The target is the phosphatidylglycerol/phosphatidylinositol transfer protein of the liver fluke Clonorchis sinensis, with the sequence: MHLQNLLTRIMMVWMLHVTTATFYTKCNVKNARDISLISVMITPCDSIPCTLFKGEMASLDISFTANADIAAGVASAHALYGGFHIRFPHLEGNVCDFVDRSCPIVAGSIYTFTFAKVVDKQLPSTTLSIRWELRDSEGNNFICIELPLQIGEPRSSFGY

The starting design, a helical minibinder of 67 residues, is: SIEEKFKAMLSYLETNPNMTMAEAIEIYDDFMEEAEKAGASDDDLERYFAQFMEVLVEVEKREKAKQ

Backbone model:
């Protein structure tokens, strides 16, 4: 295959409105067996890791298939920085308050968990990770992911 | 008050040249637990986190400069 043909194929993919895939890792926790992850999406995401901009809305969407019935419990998040876990205020509520279908979570159904928040302007411009935990009613994680993120300076001259 | 304790905590972390990240995080964790028990709003807790992270980045820089 000629190098010019490879470059042409790369250019054609570029022209098709390329979006950067959200990078995440699964936590090493027990009892994460009752779901299959479909996707993890952060908006906005134009880089790896995704850059979130101070003063702008950011959102997380976790889509999954339930492999068993799940009595949903608390959703929570933690920051990871410099090899340390930093206490992050609980993003209050039952998992069921954030999914796109009514609870209970039933086997064979597809759910999308969504959380959206304005990025605090007082955050430092740095790289960190957020660990998201979705727990059942017994406190066991059924979803646990870690998402590396960059916090960027505000980008709009209109102050959004 | 919780706000006074928060400001005192940040001042201590900012002005102590021998502060490590591990020590700063322990102090912050104790503060956040107290703030949550005292009924601080979600907005206040998020602000505390954001301002602490700003100071923690500076603590990290000072700690690395001594190594």
């Amino acid at each position: 295959m000629h190098l010019q043909n490879l470059l042409t194929r790369i250019m054609m993919v570029w022209m098709l409105h390329v979006t950067t895939a959200t990078f995440y890792t699964k936590c090493n926790v027990k009892n994460a067996r009752d779901i299959s992850l479909i996707s993890v999406m952060i908006t906005p995401c134009d880089s790896i890791p995704c850059t979130l901009f101070k003063g702008e809305m950011a959102s997380l969407d976790i889509s999954f298939t339930a492999n068993a019935d799940i009595a949903a419990g608390v959703a929570s998040a933690h920051a990871l920085y410099g090899g340390f876990h930093i206490r992050f205020p609980h993003l209050e509520g039952n998992v069921c308050d954030f999914v796109d279908r009514s609870c209970p979570i039933v086997a064979g159904s597809i759910y999308t968990f969504t959380f959206a928040k304005v990025v605090d302007k007082q955050l430092p411009s740095t790289t960190l990770s957020i660990r998201w935990e979705l727990r059942d009613s017994e406190g066991n994680n059924f979803i646990c992911i870690e998402l590396p993120l960059q916090i960027g300076e505000p980008r709009s001259s209109f102050g959004y | 008050s919780i706000e006074e304790k928060f400001k005192a905590m940040l001042s201590y972390l900012e002005t102590n040249p021998n502060m490590t990240m591990a020590e700063a995080i322990e102090i912050y964790d104790d503060f956040m637990e107290e703030a949550e028990k005292a009924g601080a709003s979600d907005d206040d807790l998020e602000r505390y986190f954001a301002q602490f992270m700003e100071v923690l980045v500076e603590v990290e820089k000072r700690e690395k400069a001594k190594q």

The site on the target combines strand residues, including Tyr81, Phe84, Ile86, Arg87 and Lys117, with loops bearing Phe88, Pro89 and His90, and Asp120, Gln122, Leu123 and Pro124. The binder meets it with its second and third helices. All structures and binding effects here are computational predictions, not measurements. Each variant adds one mutation to the parent sequence, meaning the best design so far, and is compared with it.

The E36W variant ranks about level with the parent sequence. Glu36, in the binder's second helix, forms a salt bridge with target Arg87, whereas tryptophan finds no stable partner. The ion pair therefore appears dispensable, as often happens when water can solvate both charges.

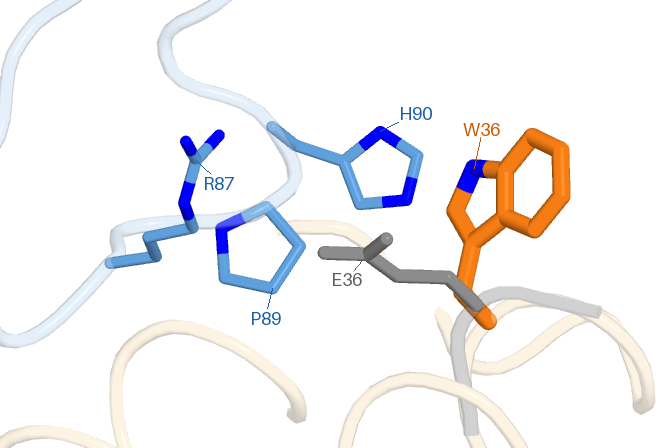
E36W with target Arg87, Pro89 and His90; the old side chain is gray, the new one orange and target residues blue. The close-ups each come from a single predicted structure, whose polar contacts are dashed; the discussion ignores those that don't recur across predictions.

M21A brings a predicted loss. Binder Met21, also in the second helix, lies against target Tyr81 and Phe84, while alanine only grazes Phe84. A long, flexible nonpolar side chain can mold itself to aromatic rings, and losing that cover probably explains the result.

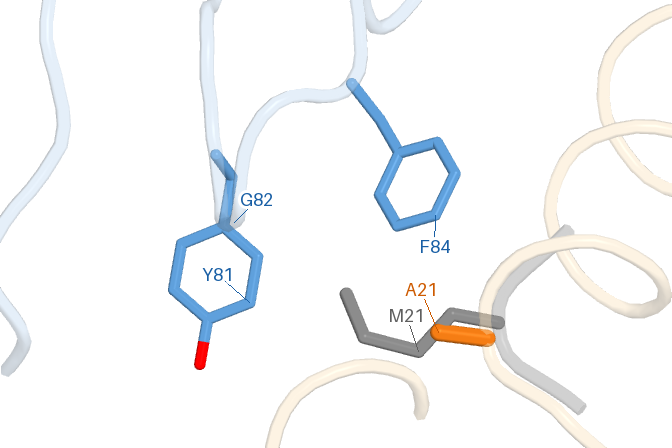
M21A beside target Tyr81, Gly82 and Phe84.

R47M leaves the ranking essentially unchanged. At this position in the binder's third helix, arginine and methionine alike only brush target Asp120 and Gln122, suggesting that the positive charge gains little from the nearby aspartate.

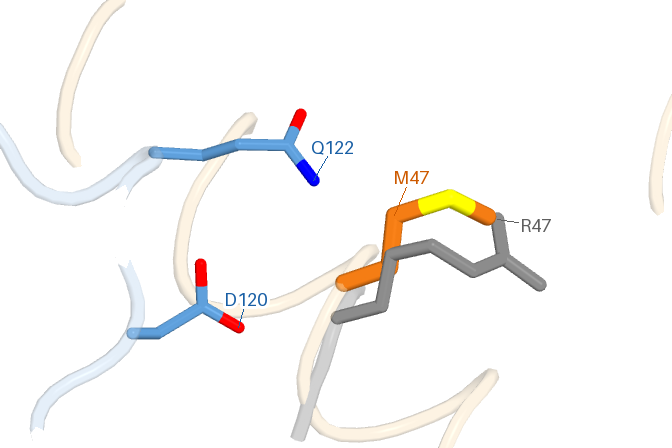
R47M beside target Asp120 and Gln122.

The charge reversal E60R is neither favored nor disfavored by the calculation. Binder Glu60, in the third helix, rests against target Tyr81 and hydrogen bonds to it. Arginine keeps the contact without the bond, and binder Val57 now also reaches the tyrosine.

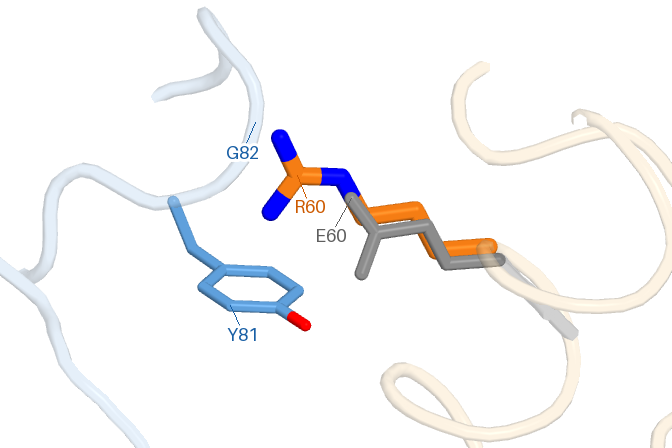
E60R beside target Tyr81 and Gly82.

E60K likewise ranks with the parent sequence. Lysine lies along target Tyr81 without a hydrogen bond, and binder Val57 again joins it. Both basic residues have methylene groups that can rest on a ring, which may be enough here.

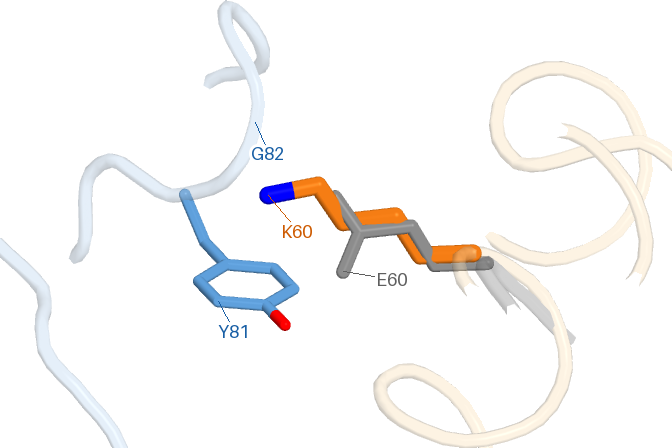
E60K beside target Tyr81 and Gly82.

With Q51R, the prediction hardly moves. Gln51 of the binder's third helix touches target Gln122 and hydrogen bonds to it, while arginine stays in contact but loses the bond. This polar pairing seems to add little.

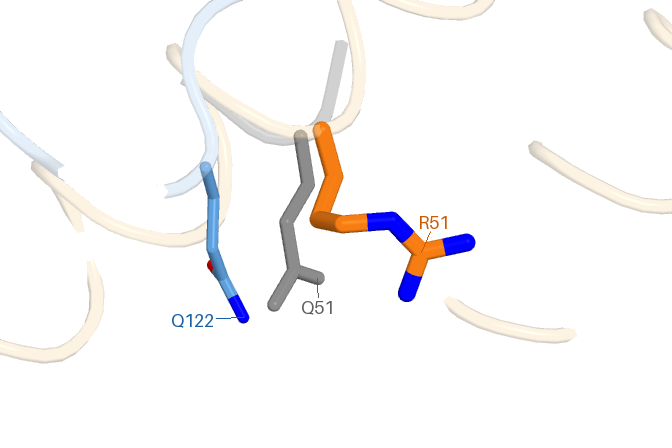
Q51R beside target Gln122.

The conservative mutation R47K makes no appreciable difference. Lysine preserves both the charge and the marginal approach to target Asp120 and Gln122, consistent with a position on the rim of the interface.

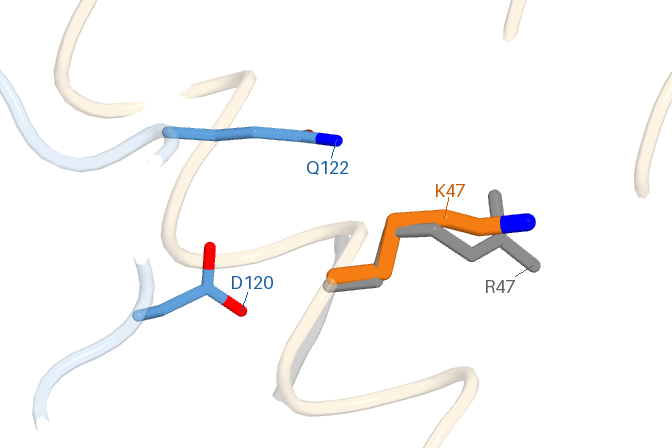
R47K beside target Asp120 and Gln122.

E36I is neutral in the calculation. Isoleucine gives up the salt bridge and only skims target Arg87 and Pro89. Binder Glu33 takes over the pairing with Arg87, although the tolerance of E36W, which shows no such replacement, suggests that compensation is unnecessary.

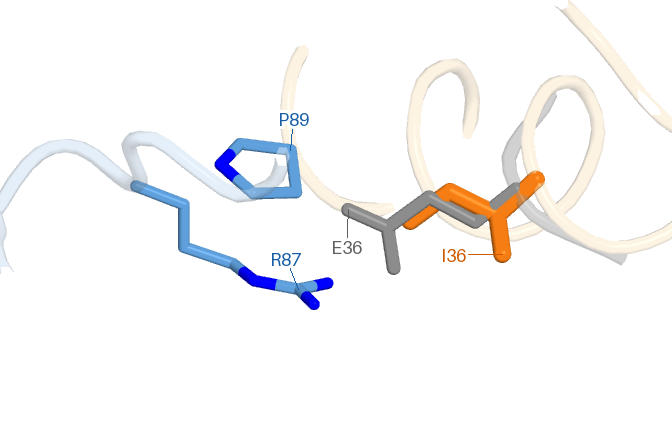
E36I beside target Arg87 and Pro89.

V57I yields neither a predicted gain nor a loss. Binder Val57, in the third helix, contacts target Pro124 and Thr126, and the larger isoleucine adds Tyr81. Binder Leu56 meanwhile loses that tyrosine, so packing may be redistributed more than increased.

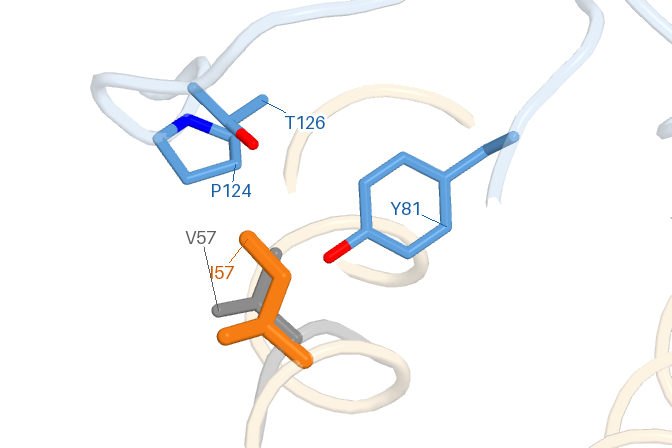
V57I among target Tyr81, Pro124 and Thr126.

The E33N variant ranks much as the parent sequence does. Glu33, in the binder's second helix, scarcely reaches target Arg87, while asparagine hydrogen bonds to it. Binder Glu46 also gains a hydrogen bond to target His90. Such bonds replace others made with water, which may explain the lack of benefit.

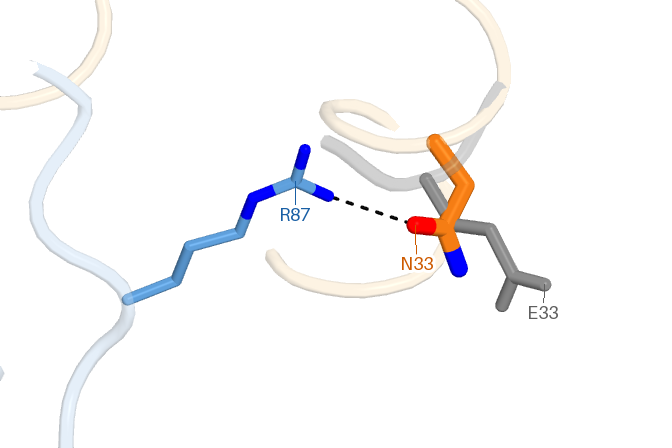
E33N beside target Arg87.

E54L has little effect on the ranking. Binder Glu54, in the third helix, sits at the fringe of target Gln122, Leu123 and Pro124. Leucine settles against Pro124, a chemically suitable partner, but this added nonpolar contact brings no net advantage.

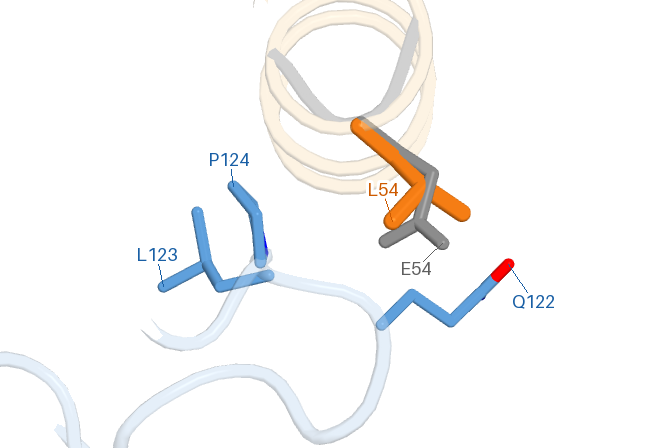
E54L beside target Gln122, Leu123 and Pro124.

F52G is disfavored by the calculation. Phe52 of the binder's third helix covers target Ile86, and glycine makes no lasting contact. Binder Phe49 also loses Ile86 and binder Leu56 loses target Tyr81, despite gains elsewhere that include a hydrogen bond from binder Asp29 to the backbone of target Arg87. Poorer hydrophobic packing is a likely cause, perhaps compounded by the tendency of glycine to destabilize helices.

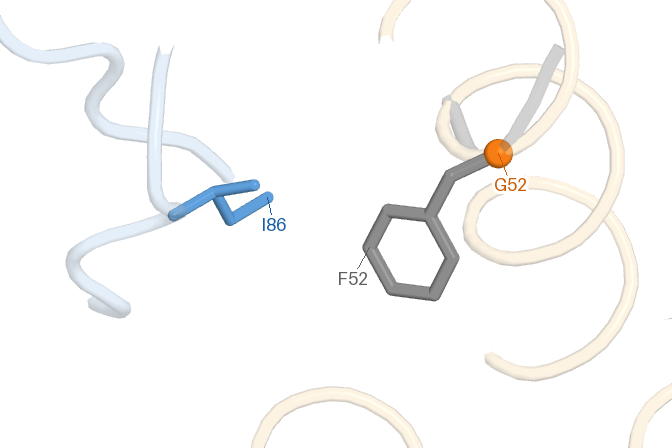
F52G beside target Ile86.

L56Q produces a large predicted loss. Binder Leu56, one turn farther along, lies against target Tyr81 and Ile86, and glutamine holds neither. New hydrogen bonding between binder Asp42 and target His90 does not rescue the variant. An amide prefers polar partners and is probably ill suited to this largely nonpolar patch.

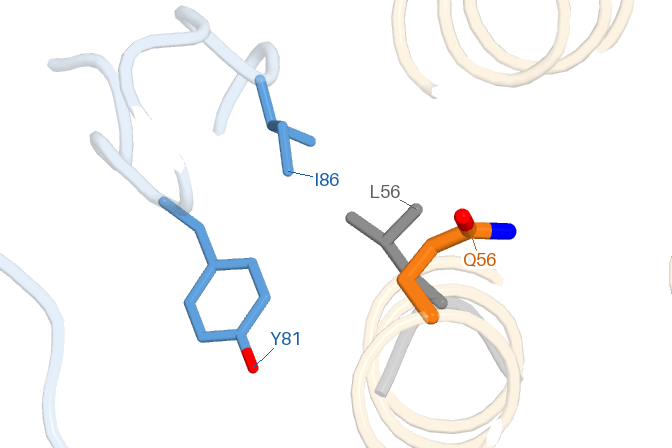
L56Q beside target Tyr81 and Ile86.

The M53E variant ranks far lower than the parent sequence. Met53, in the binder's third helix, spans target Tyr81, Ile86 and Pro124. With glutamate the binder cannot be placed reliably, so its new contacts are unknown. The cost of burying a carboxylate among these residues is a plausible explanation.

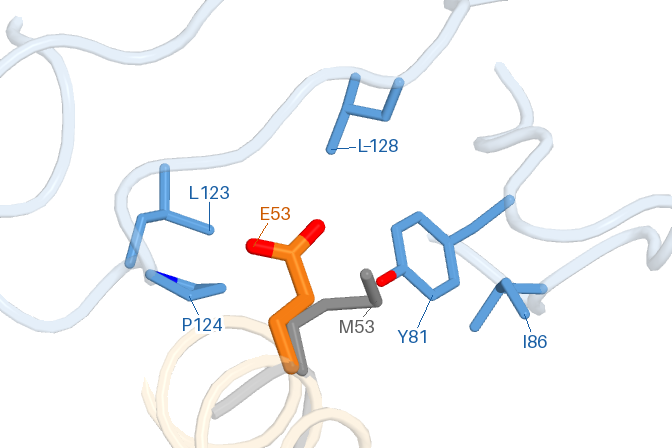
M53E laid onto the pose of the parent sequence, with target Tyr81, Ile86, Leu123, Pro124 and Leu128.

R47N leaves the prediction about where it was. Asparagine, like arginine, remains at the edge of target Asp120 and Gln122. Binder Asp43 gains a salt bridge to target Lys117, while binder Gln51 loses its hydrogen bond to Gln122. Position 47 thus accepts basic, neutral polar and nonpolar side chains.

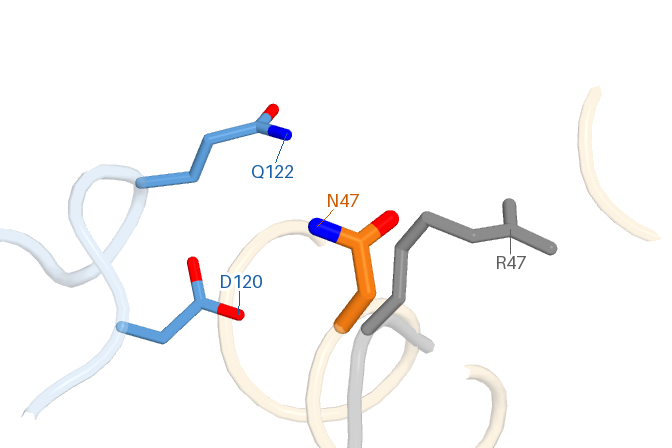
R47N beside target Asp120 and Gln122.

E33R ranks no higher or lower than the parent sequence. Replacing the loosely engaged glutamate puts a positive charge close to target Arg87, while binder Asp42 and Leu45 pick up contacts with target His90. Any repulsion may be screened by water or offset by those contacts.

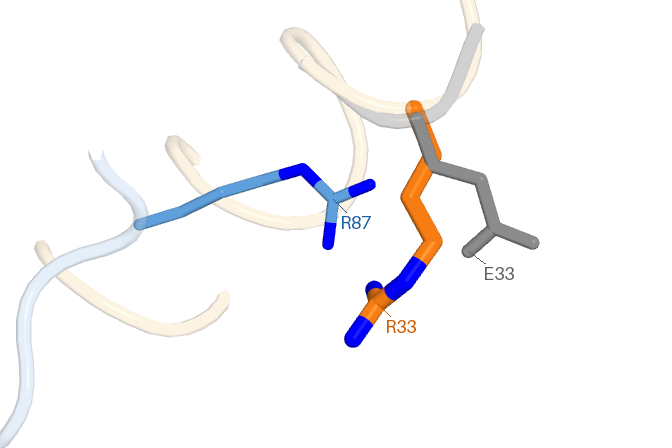
E33R beside target Arg87.

F49K is strongly disfavored by the calculation. Binder Phe49, in the third helix, nestles among target Ala79, Ile86, Phe88, Pro89 and Leu123, whereas the lysine variant yields no trustworthy arrangement of the complex. These nonpolar side chains offer nothing to neutralize a charge, which probably accounts for the loss. The parent sequence is still the starting design.

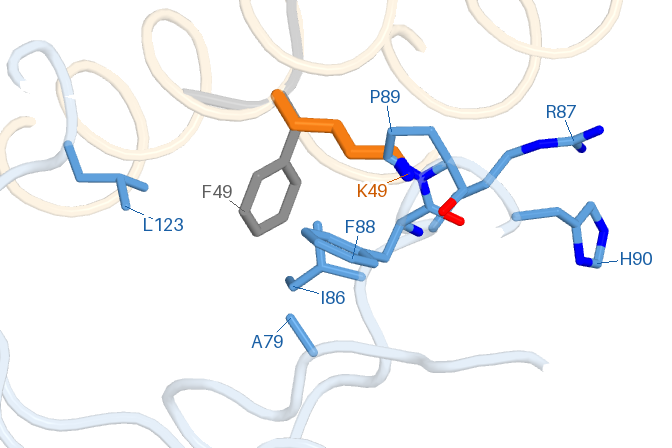
F49K laid onto the pose of the parent sequence, with target residues including Ala79, Ile86, Phe88, Pro89 and Leu123.

E54A gives a predicted gain and is carried into the parent sequence. Alanine rests against target Pro124, which glutamate only brushed, and contact with target Tyr81 passes from binder Leu56 to Val57. Leucine also removed the charge and reached Pro124, without benefit, so those changes alone do not explain the gain. The small, helix-favoring alanine may allow a better fit against the loop.

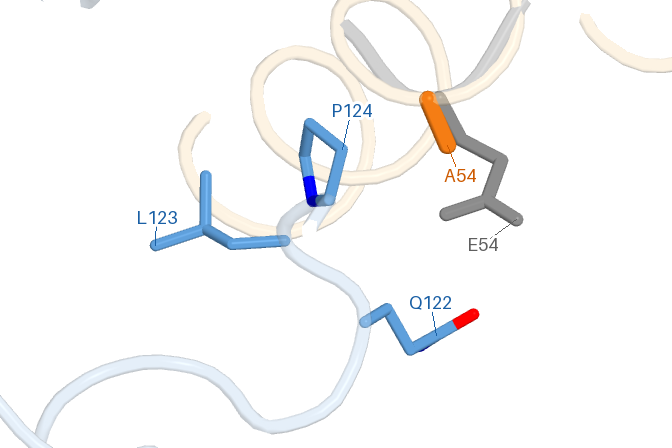
E54A beside target Gln122, Leu123 and Pro124.

F49V, made on top of E54A, ranks higher than that parent sequence and is retained. Valine keeps target Phe88 and adds His90, but gives up the ring's contacts with Ala79, Ile86, Pro89 and Leu123. Binder Glu46 now touches target Asp120 and binder Glu36 approaches target Glu92, both pairings of like charges. These contacts do not readily explain the improvement. Possibly a compact nonpolar residue lets the helix seat more comfortably, without the charge that lysine introduces.

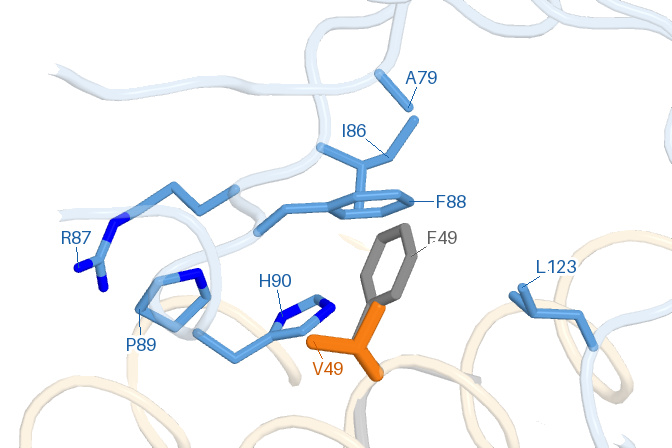
F49V among target residues including Ile86, Phe88, Pro89, His90 and Leu123.

The best design overall carries E54A and F49V, ranks far higher than the starting design and has a confidently predicted interface. Its sequence is: SIEEKFKAMLSYLETNPNMTMAEAIEIYDDFMEEAEKAGASDDDLERYVAQFMAVLVEVEKREKAKQ

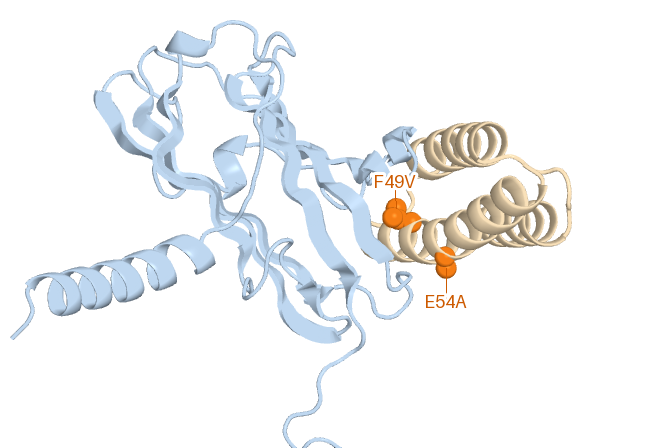
The final complex, with the target pale blue, the binder pale orange and the side chains of binder Val49 and Ala54 as orange spheres.

Taken together, the predictions favor a binder that covers target Tyr81, Phe84 and Ile86 with nonpolar side chains and extends that cover toward Phe88, Leu123 and Pro124. Binder positions 49, 53 and 56 appear central, since the charged or polar replacement tried at each brings a large predicted loss. Methionine suits position 53, where it reaches target Tyr81, Ile86, Phe88, Leu123 and Pro124 in the final model, and leucine suits position 56 over Ile86. Binder Met21 and Phe52 support this patch and seem to need their bulk. Smaller residues are favored beside the target loops, with valine preferred to phenylalanine at binder position 49, at least alongside Ala54, and alanine preferred to glutamate or leucine at 54.

Binder positions 33, 36, 47, 51 and 60 tolerate every mutation tried, as does 57 with isoleucine, and making or breaking hydrogen bonds and salt bridges around this rim has little computed effect. The changes to avoid, according to the predictions, are placing charged or polar groups in the hydrophobic center and stripping away the large side chains at positions 21 and 52.